A nanobody against the molybdopterin synthase sulfur carrier subunit

The starting design is a 120-residue nanobody that sits against a helix and neighboring loops of the molybdopterin synthase sulfur carrier subunit from Actinomycetes, using CDR1, CDR2 and part of its framework. All structures and binding changes described here are computed predictions, not experimental observations.

Target sequence: MTIDVKLPAALASECGGARHLDVDAPPGATLADVLDQIAAAHPRLGRRLRDEAGKLRRYVNIYIGDDESRRLQGLDTPVDGKDIQILPSIAGG

Starting nanobody: QWQLVESGGGLVQAGGSLRLSCTASGFTGPIKYNAWYRQTAGNEREWVAFINSKGWPSYAKSVKGRFTISRDNAKNTVYLQMNSLKPEDTAVYYCATVTSGRGGGLQWHWGQGTPVTVSS

Computed backbone of the complex, before any changes:
């Protein structure tokens, strides 16, 4: 099962300008599993998403479907085949 | 001491098949995922395939449908079955084993590489 991961313009430069990534996410895959795959394929993008301890960077918000991941189980949240949107923190904030 | 031993490379005609193997030994920590990368002269290593500890694979677009990554846990061996090979697949193929380090960081371990040449 392939899900779509949508990127903001500010991050697309780290993966050749792509605004969308296709990620394989079988049943039971978590957000961490998805981010590990992204980091393998696009190491610079991976470093923009998580710090050296493996935590989501504070300026990054990730939505799984309609729900922001920190309001769910964070990196342990099952993605359940839903599309993912990665957004920066809103400027001015 | 850990080891990664790659094998199965060689020369093959376009349209042919090869199966690469990467056998791991001596690792003391949990493996987070395994991957295959490839590299041509003058270029950065390119990701080819990934399989995580749950056995879930993913592939670069250029190889999807032609290559299959798999793992045999009893043999501590990761495979890359390469079918329908093209001259563009010519590269040195590297296996990687990624383990969790202290603090959650990733530790990369690389094989020495196995050359694959696909002739037209």
């Amino acid at each position: 099962m392939t899900i779509d991961v949508k990127l903001p313009a500010a991050l697309a430069s780290e993966c050749g300008g792509a605004r969308h990534l296709d990620v394989d996410a079988p049943p039971g895959a978590t957000l961490a599993d998805v981010l590990d795959q992204i980091a393998a394929a696009h190491p610079r993008l991976g470093r923009r998403l998580r710090d050296e301890a493996g935590k989501l960077r504070r300026y990054v918000n990730i939505y799984i479907g309609d729900d922001e991941s920190r309001r769910l189980q964070g990196l342990d949240t099952p993605v359940d085949g839903k599309d993912i949107q990665i957004l920066p923190s809103i400027a001015g904030g | 001491q850990w080891q990664l031993v790659e094998s199965g490379g060689g020369l093959v005609q376009a349209g042919g098949s090869l199966r690469l193997s990467c056998t791991a030994s001596g690792f003391t920590g949990p493996i987070k995922y395994n991957a295959w990368y490839r590299q041509t002269a003058g270029n950065e290593r390119e990701w080819v395939a990934f399989i995580n500890s749950k056995g879930w694979p993913s592939y670069a677009k250029s190889v999807k449908g032609r290559f299959t990554i798999s793992r045999d846990n009893a043999k501590n061996t990761v495979y890359l079955q390469m079918n329908s090979l093209k001259p563009e697949d010519t590269a040195v193929y590297y296996c990687a084993t990624v383990t969790s380090g202290r603090g959650g960081g990733l530790q990369w371990h690389w094989g020495q590489g196995t050359p694959v040449t696909v002739s037209s």

Residues are numbered sequentially along each chain, not by an antibody scheme. The binder's Tyr33, Trp47 and Phe50 cover the target helix at Asp36, Gln37, Ala40 and Ala41, and its Tyr37 hydrogen-bonds to the backbone of target Ala40. Binder Trp56 lies on the target loop around Pro26, while binder Ser58 fits against target Asp24 and Gln37. The binder's Lys32, Lys54 and Lys64 form salt bridges with target Asp36, Asp33 and Asp24, respectively.

Every swap is in the binder. Each mutant is made from and compared with the template, meaning the best design so far.

1. Y33L, Y59A and G105N replace a tyrosine resting on target Asp36 and Ala40, a tyrosine grazing target Asp24 and a glycine grazing target Glu52. The mutant is predicted to bind far worse. It has no reliable placement on the target. Losing the ring over the helix may matter, but the swaps cannot be separated.

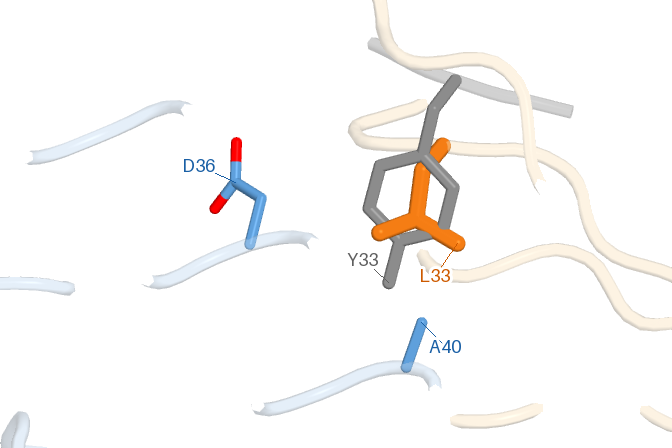
Y33L is shown beside target Asp36 and Ala40, with the old side chain gray, the new one orange and target residues blue. Dashes in these pictures mark polar contacts in a single prediction; the text follows the consensus of the predictions, so the two can differ.

2. K54R changes the lysine paired with target Asp33, and Y59H changes the tyrosine at the edge of target Asp24. Predicted binding is about the same, and the template stays. Arg54 trades the salt bridge for a hydrogen bond to the backbone of target Gly28, perhaps an even exchange, while His59 remains peripheral.

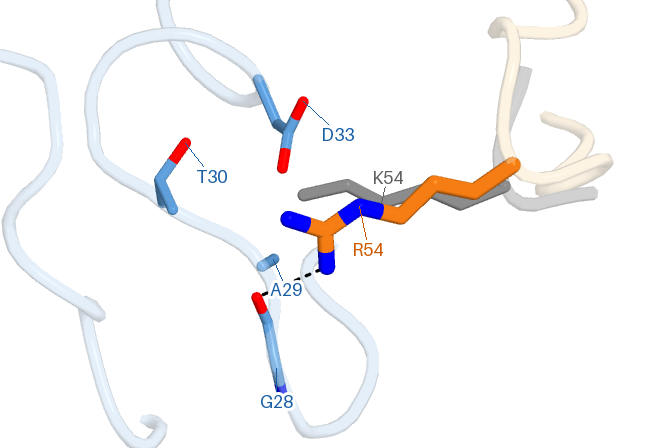
K54R is shown with target Gly28, Ala29, Thr30 and Asp33.

3. K54R, at the salt bridge to target Asp33, now comes with W56Q, which replaces the tryptophan covering target Pro26, Gly28, Ala29 and Asp33. The modelled interaction gets much weaker, and no dependable complex emerges. Since K54R is tolerated in mutant 2, the likelier cause is exchanging a broad ring for a small polar amide.

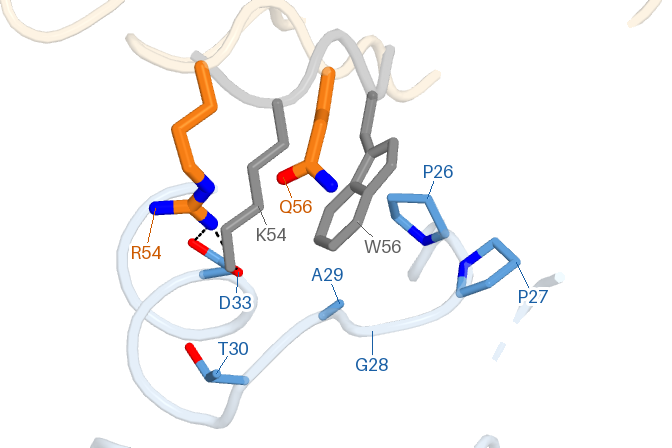
W56Q and K54R appear beside target Pro26 through Thr30 and Asp33.

4. K32R, F50A and S58R alter the lysine paired with target Asp36, the phenylalanine over target Asp36, Gln37 and Ala40, and the serine hydrogen-bonded to target Gln37. The combination is computed to be strongly unfavorable. The binding geometry becomes uncertain. Ala50 may leave a hollow and Arg58 may crowd its site, though no swap is isolated.

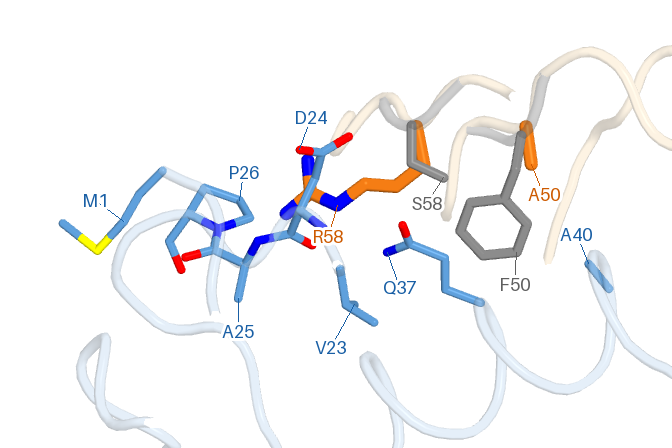
S58R and F50A are laid onto the template's pose near target Asp24, Pro26, Gln37 and Ala40.

5. W56H, S58H and G104Y change the tryptophan on the target's Pro26 loop, the serine against target Asp24 and Gln37, and a glycine brushing target Ala53. The predicted effect is strongly negative. With no trustworthy arrangement to inspect, reduced loop coverage and extra bulk at position 58 are only possible explanations.

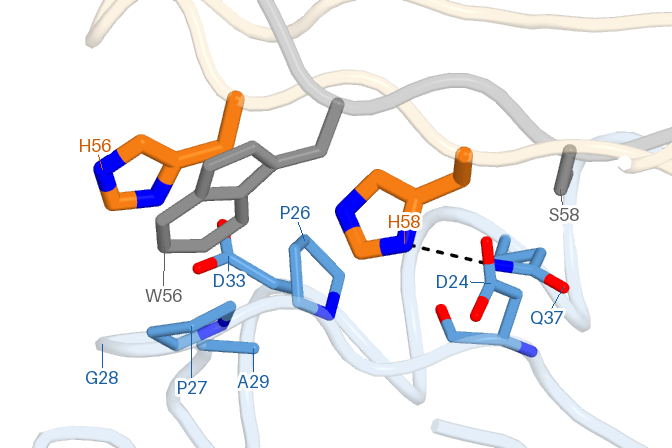
S58H and W56H are shown with target Asp24, Pro26 through Ala29, Asp33 and Gln37.

6. N52M replaces an asparagine in marginal contact with target Asp33, and S58D replaces the serine beside target Asp24 and Gln37. This pair is predicted to bind much worse and finds no well-defined position. Asp58 would bring a negative charge next to target Asp24, so repulsion is plausible, although Met52 may contribute.

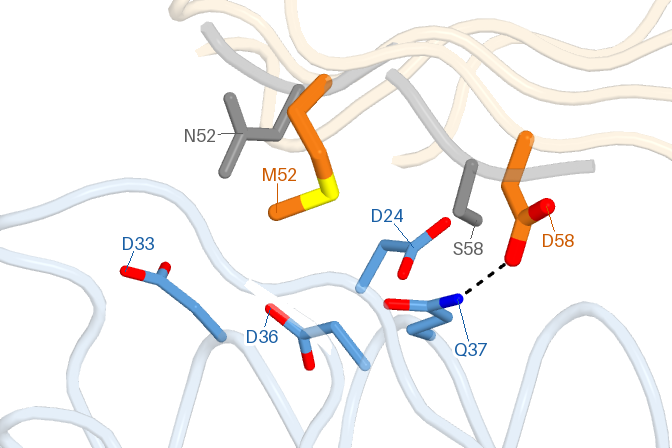
S58D and N52M appear with target Asp24, Asp33, Asp36 and Gln37.

7. K54H, S58Q and G105N affect the salt bridge to target Asp33, the hydrogen bond to target Gln37 and a faint contact with target Glu52. The modelled interaction becomes far weaker, leaving the new contacts unresolved. A mostly neutral histidine would replace lysine's charge poorly, and glutamine may be too long for the serine's place.

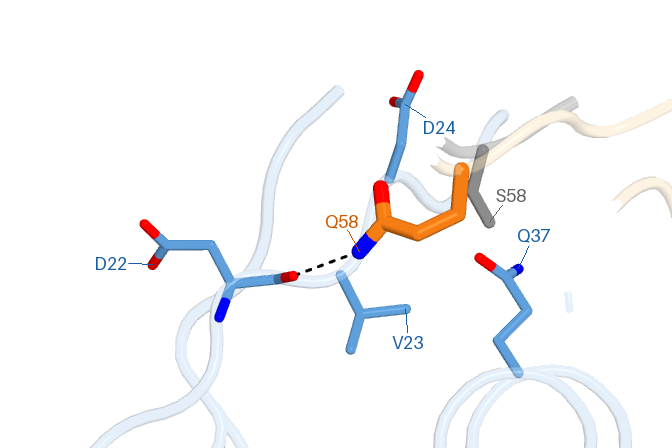
S58Q is shown with target Asp22, Val23, Asp24 and Gln37.

8. Y33Q and W56H exchange two aromatic residues, one on target Asp36 and Ala40 and the other on the target's Pro26 loop and Asp33. Together they are computed to be highly unfavorable. The nanobody cannot be placed with confidence, possibly because both patches lose nonpolar surface at once.

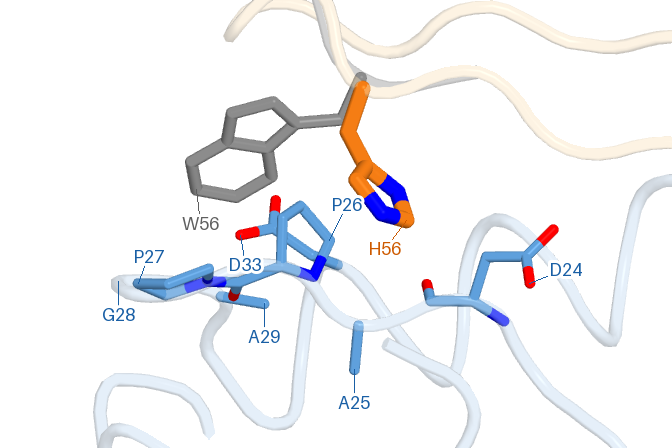
W56H is laid onto the template's pose beside target Asp24 through Ala29 and Asp33.

9. K32R alone replaces the lysine that forms a salt bridge with target Asp36. The mutant is predicted to bind far better and becomes the template. Arg32 keeps the bridge and also lies closely against that aspartate. Its broad guanidinium group probably fits well enough to outweigh the like charge of nearby target Arg50. This suggests that the loss in mutant 4 comes from F50A, S58R or both.

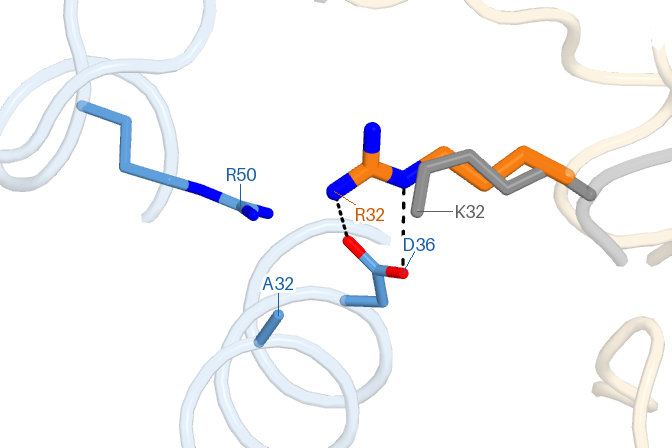
K32R is shown with target Ala32, Asp36 and Arg50.

10. G104S adds a small side chain to a CDR3 glycine that skims target Ala53 and Gly54. The predicted effect is negative. Ser104 makes the same light contacts, so these do not explain the loss; the loop may prefer glycine's backbone freedom.

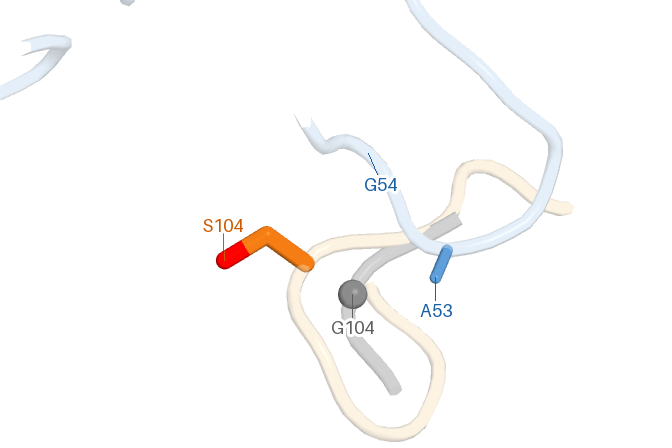
G104S appears beside target Ala53 and Gly54.

11. W56S, G104T and G105A replace the tryptophan on target Pro26, Ala29 and Asp33 and two glycines bordering target Glu52 through Gly54. The modelled interaction gets much weaker, with no settled binding mode. Serine cannot cover the tryptophan's area, and a stiffer CDR3 could add to the cost.

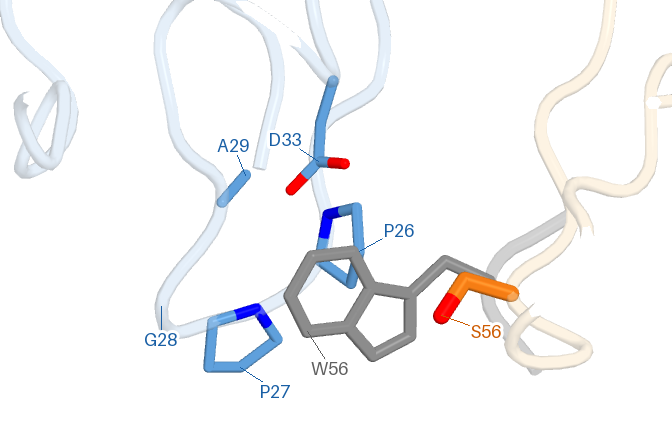
W56S is shown with target Pro26 through Ala29 and Asp33.

12. Y33W enlarges the ring on target Asp36 and Ala40, while W56K puts lysine in place of the ring on target Pro26, Ala29 and Asp33. The mutant is predicted to bind far worse. Its placement is unreliable, so crowding at the helix and a charge on the largely nonpolar loop both remain conjectures.

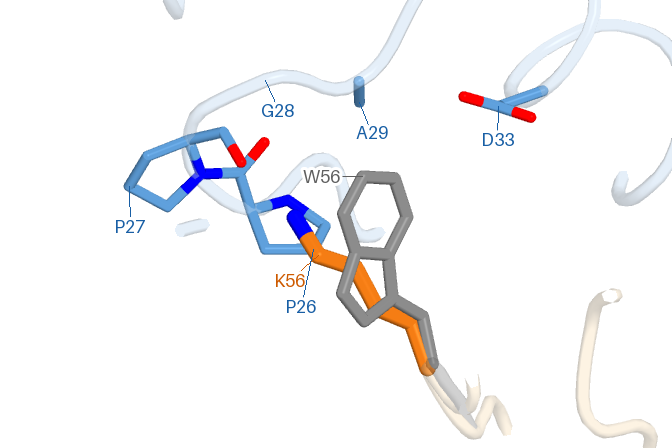
W56K is laid onto the template's pose near target Pro26 through Ala29 and Asp33.

13. W56M changes only the tryptophan lying on target Pro26, Ala29 and Asp33. The swap is computed to be strongly unfavorable. Met56 still reaches target Pro26 and Ala29 but loses Asp33, suggesting that on this template the slimmer side chain covers too little of the site.

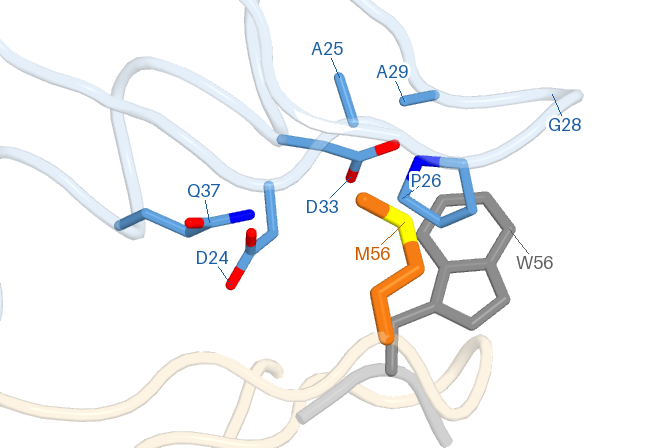
W56M appears with target Asp24, Pro26, Gly28, Ala29, Asp33 and Gln37.

14. Y33F removes the hydroxyl from the ring on target Asp36 and Ala40, and W108F shrinks a CDR3 ring at the fringe of target Ala39 and Ala40. The modelled interaction gets stronger, and both swaps join Arg32 in the template. Phe33 keeps the tyrosine's contacts, while Phe108 brushes only target Ala39. Elsewhere, binder Ser58 gains a hydrogen bond to target Asp24, binder Gly105 gains a backbone-to-backbone hydrogen bond with target Glu52, and binder Trp56 loses contact with target Asp33. A small resettling of the interface may explain the gain, which cannot be assigned to either swap.

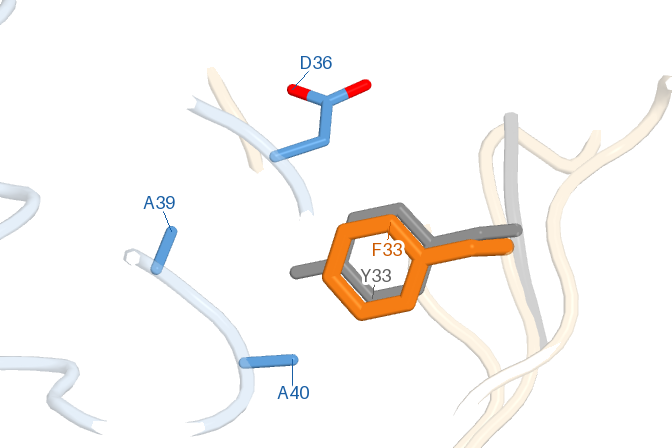
Y33F is shown with target Asp36, Ala39 and Ala40.

15. W56M is made on the new template, where the tryptophan covers target Pro26, Gly28 and Ala29. The predicted effect is neutral, and Trp56 stays. Met56 contacts target Pro26, Ala29 and Asp33, and that aspartate also gains a hydrogen bond from binder Asn52 and closer contact with binder Lys54. These additions may offset the missing ring. Set beside mutant 13, this shows how a swap's cost can depend on the rest of the interface.

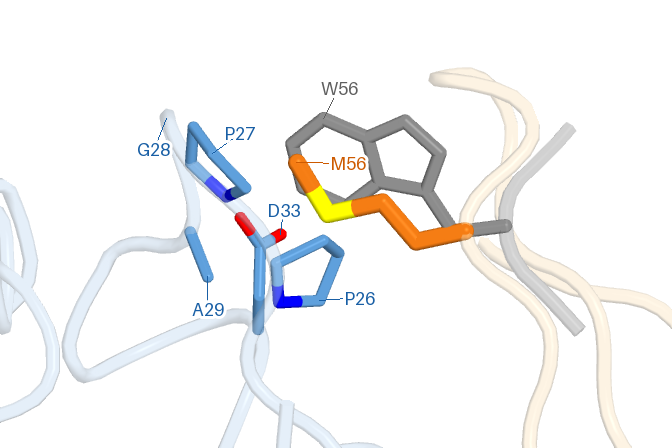
W56M is shown beside target Pro26 through Ala29 and Asp33.

16. F33I replaces the ring on target Asp36 and Ala40, and G104D replaces the glycine skimming target Ala53 and Gly54. The mutant is predicted to bind much worse. Ile33 no longer reaches target Ala40, and Asp104 lies near the like-charged target Glu52. Either could be costly, and a new salt bridge from binder Lys61 to target Asp22 evidently does not compensate.

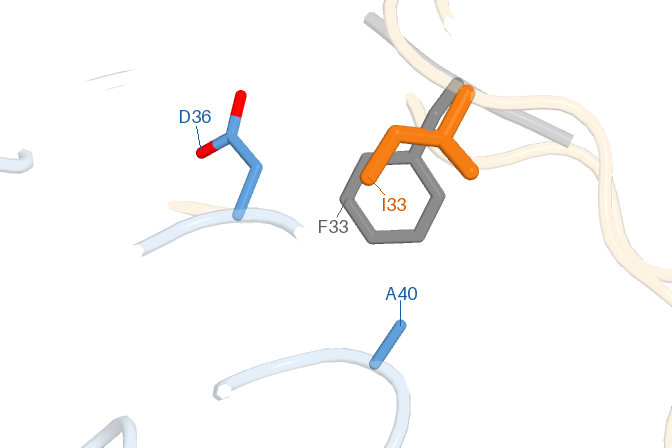
F33I appears with target Asp36 and Ala40.

17. S58L replaces the serine that hydrogen-bonds to target Asp24 and Gln37. The modelled interaction gets far weaker. Leu58 touches both residues but its side chain can bond to neither, and binder Trp56 regains contact with target Asp33. Covering two polar groups with hydrocarbon while removing their partner is the likely penalty.

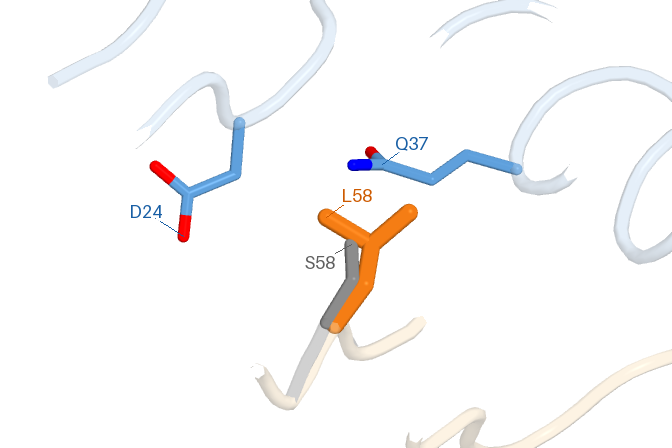
S58L is shown with target Asp24 and Gln37.

18. G105K replaces the glycine whose backbone hydrogen-bonds to the backbone of target Glu52. The swap is computed to be unfavorable. Lys105 lies against that glutamate and forms a salt bridge, but the backbone bond disappears. An ion pair on a flexible side chain may be worth less here than the close main-chain fit.

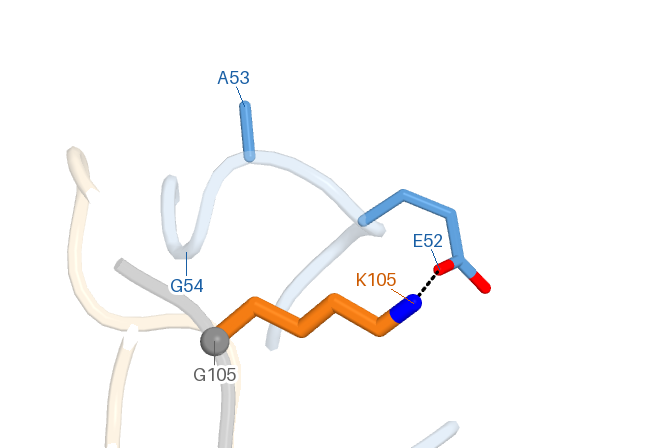
G105K appears beside target Glu52, Ala53 and Gly54.

19. S100T and G101T change two CDR3 residues with no persistent target contact, and G103L changes a glycine that lightly meets target Glu52, Ala53 and Gly54. The predicted effect is positive, and all three enter the template. Leu103 rests on target Ala53, Thr101 grazes target Glu52, and Thr100 still has no lasting contact. The added nonpolar contact or a less floppy loop could be responsible, but no swap is tested alone.

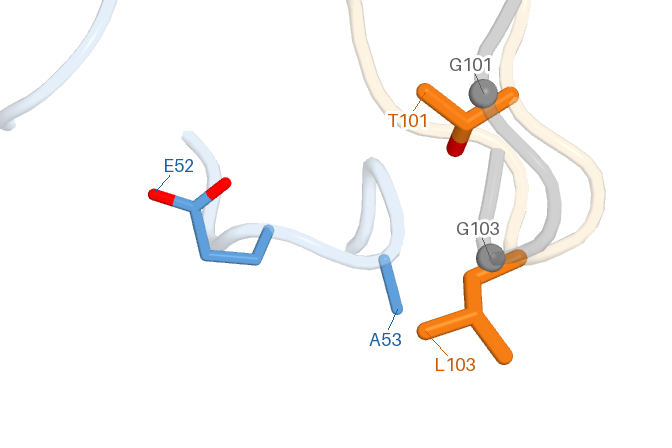
G103L and G101T are shown with target Glu52 and Ala53.

Mutant 19 is the best design overall. It carries K32R, Y33F, S100T, G101T, G103L and W108F, has a confidently modelled interface, and is predicted to bind far better than the starting nanobody.

Final nanobody: QWQLVESGGGLVQAGGSLRLSCTASGFTGPIRFNAWYRQTAGNEREWVAFINSKGWPSYAKSVKGRFTISRDNAKNTVYLQMNSLKPEDTAVYYCATVTTTRLGGLQFHWGQGTPVTVSS

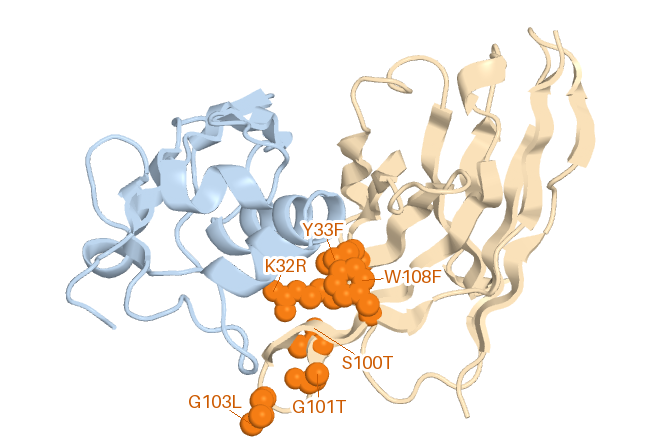
The whole final complex is shown with the target pale blue, the binder pale orange and the side chains that differ from the start as orange spheres.

Against this target, the predictions favor an aromatic surface over the helix, bordered by partners for its charged residues. Binder Phe33, Trp47 and Phe50 cover the patch around target Ala40, whose backbone bonds to binder Tyr37. Arginine at binder position 32, facing target Asp36, gives the clearest single gain. Binder Lys54 and Glu44 pair with target Asp33 and Arg44, although binder positions 37, 44 and 47 are never varied.

Around the helix, the predictions favor tryptophan at binder position 56 for the target's Pro26 loop, with methionine matching it in only one setting. Position 58 is best served by serine, which is small and can hydrogen-bond to both target Asp24 and Gln37. In CDR3, the favored combination puts Leu103 on target Ala53, together with threonines at 100 and 101, and keeps glycines at 104 and 105.

The predictions argue against leucine at binder position 58 and against adding side chains at 104 or 105, even to gain a salt bridge. Other bulky or acidic residues at 58, smaller polar or charged residues at 56, and loss of the rings at 33 or 50 also look worth avoiding, though that evidence comes only from combined swaps.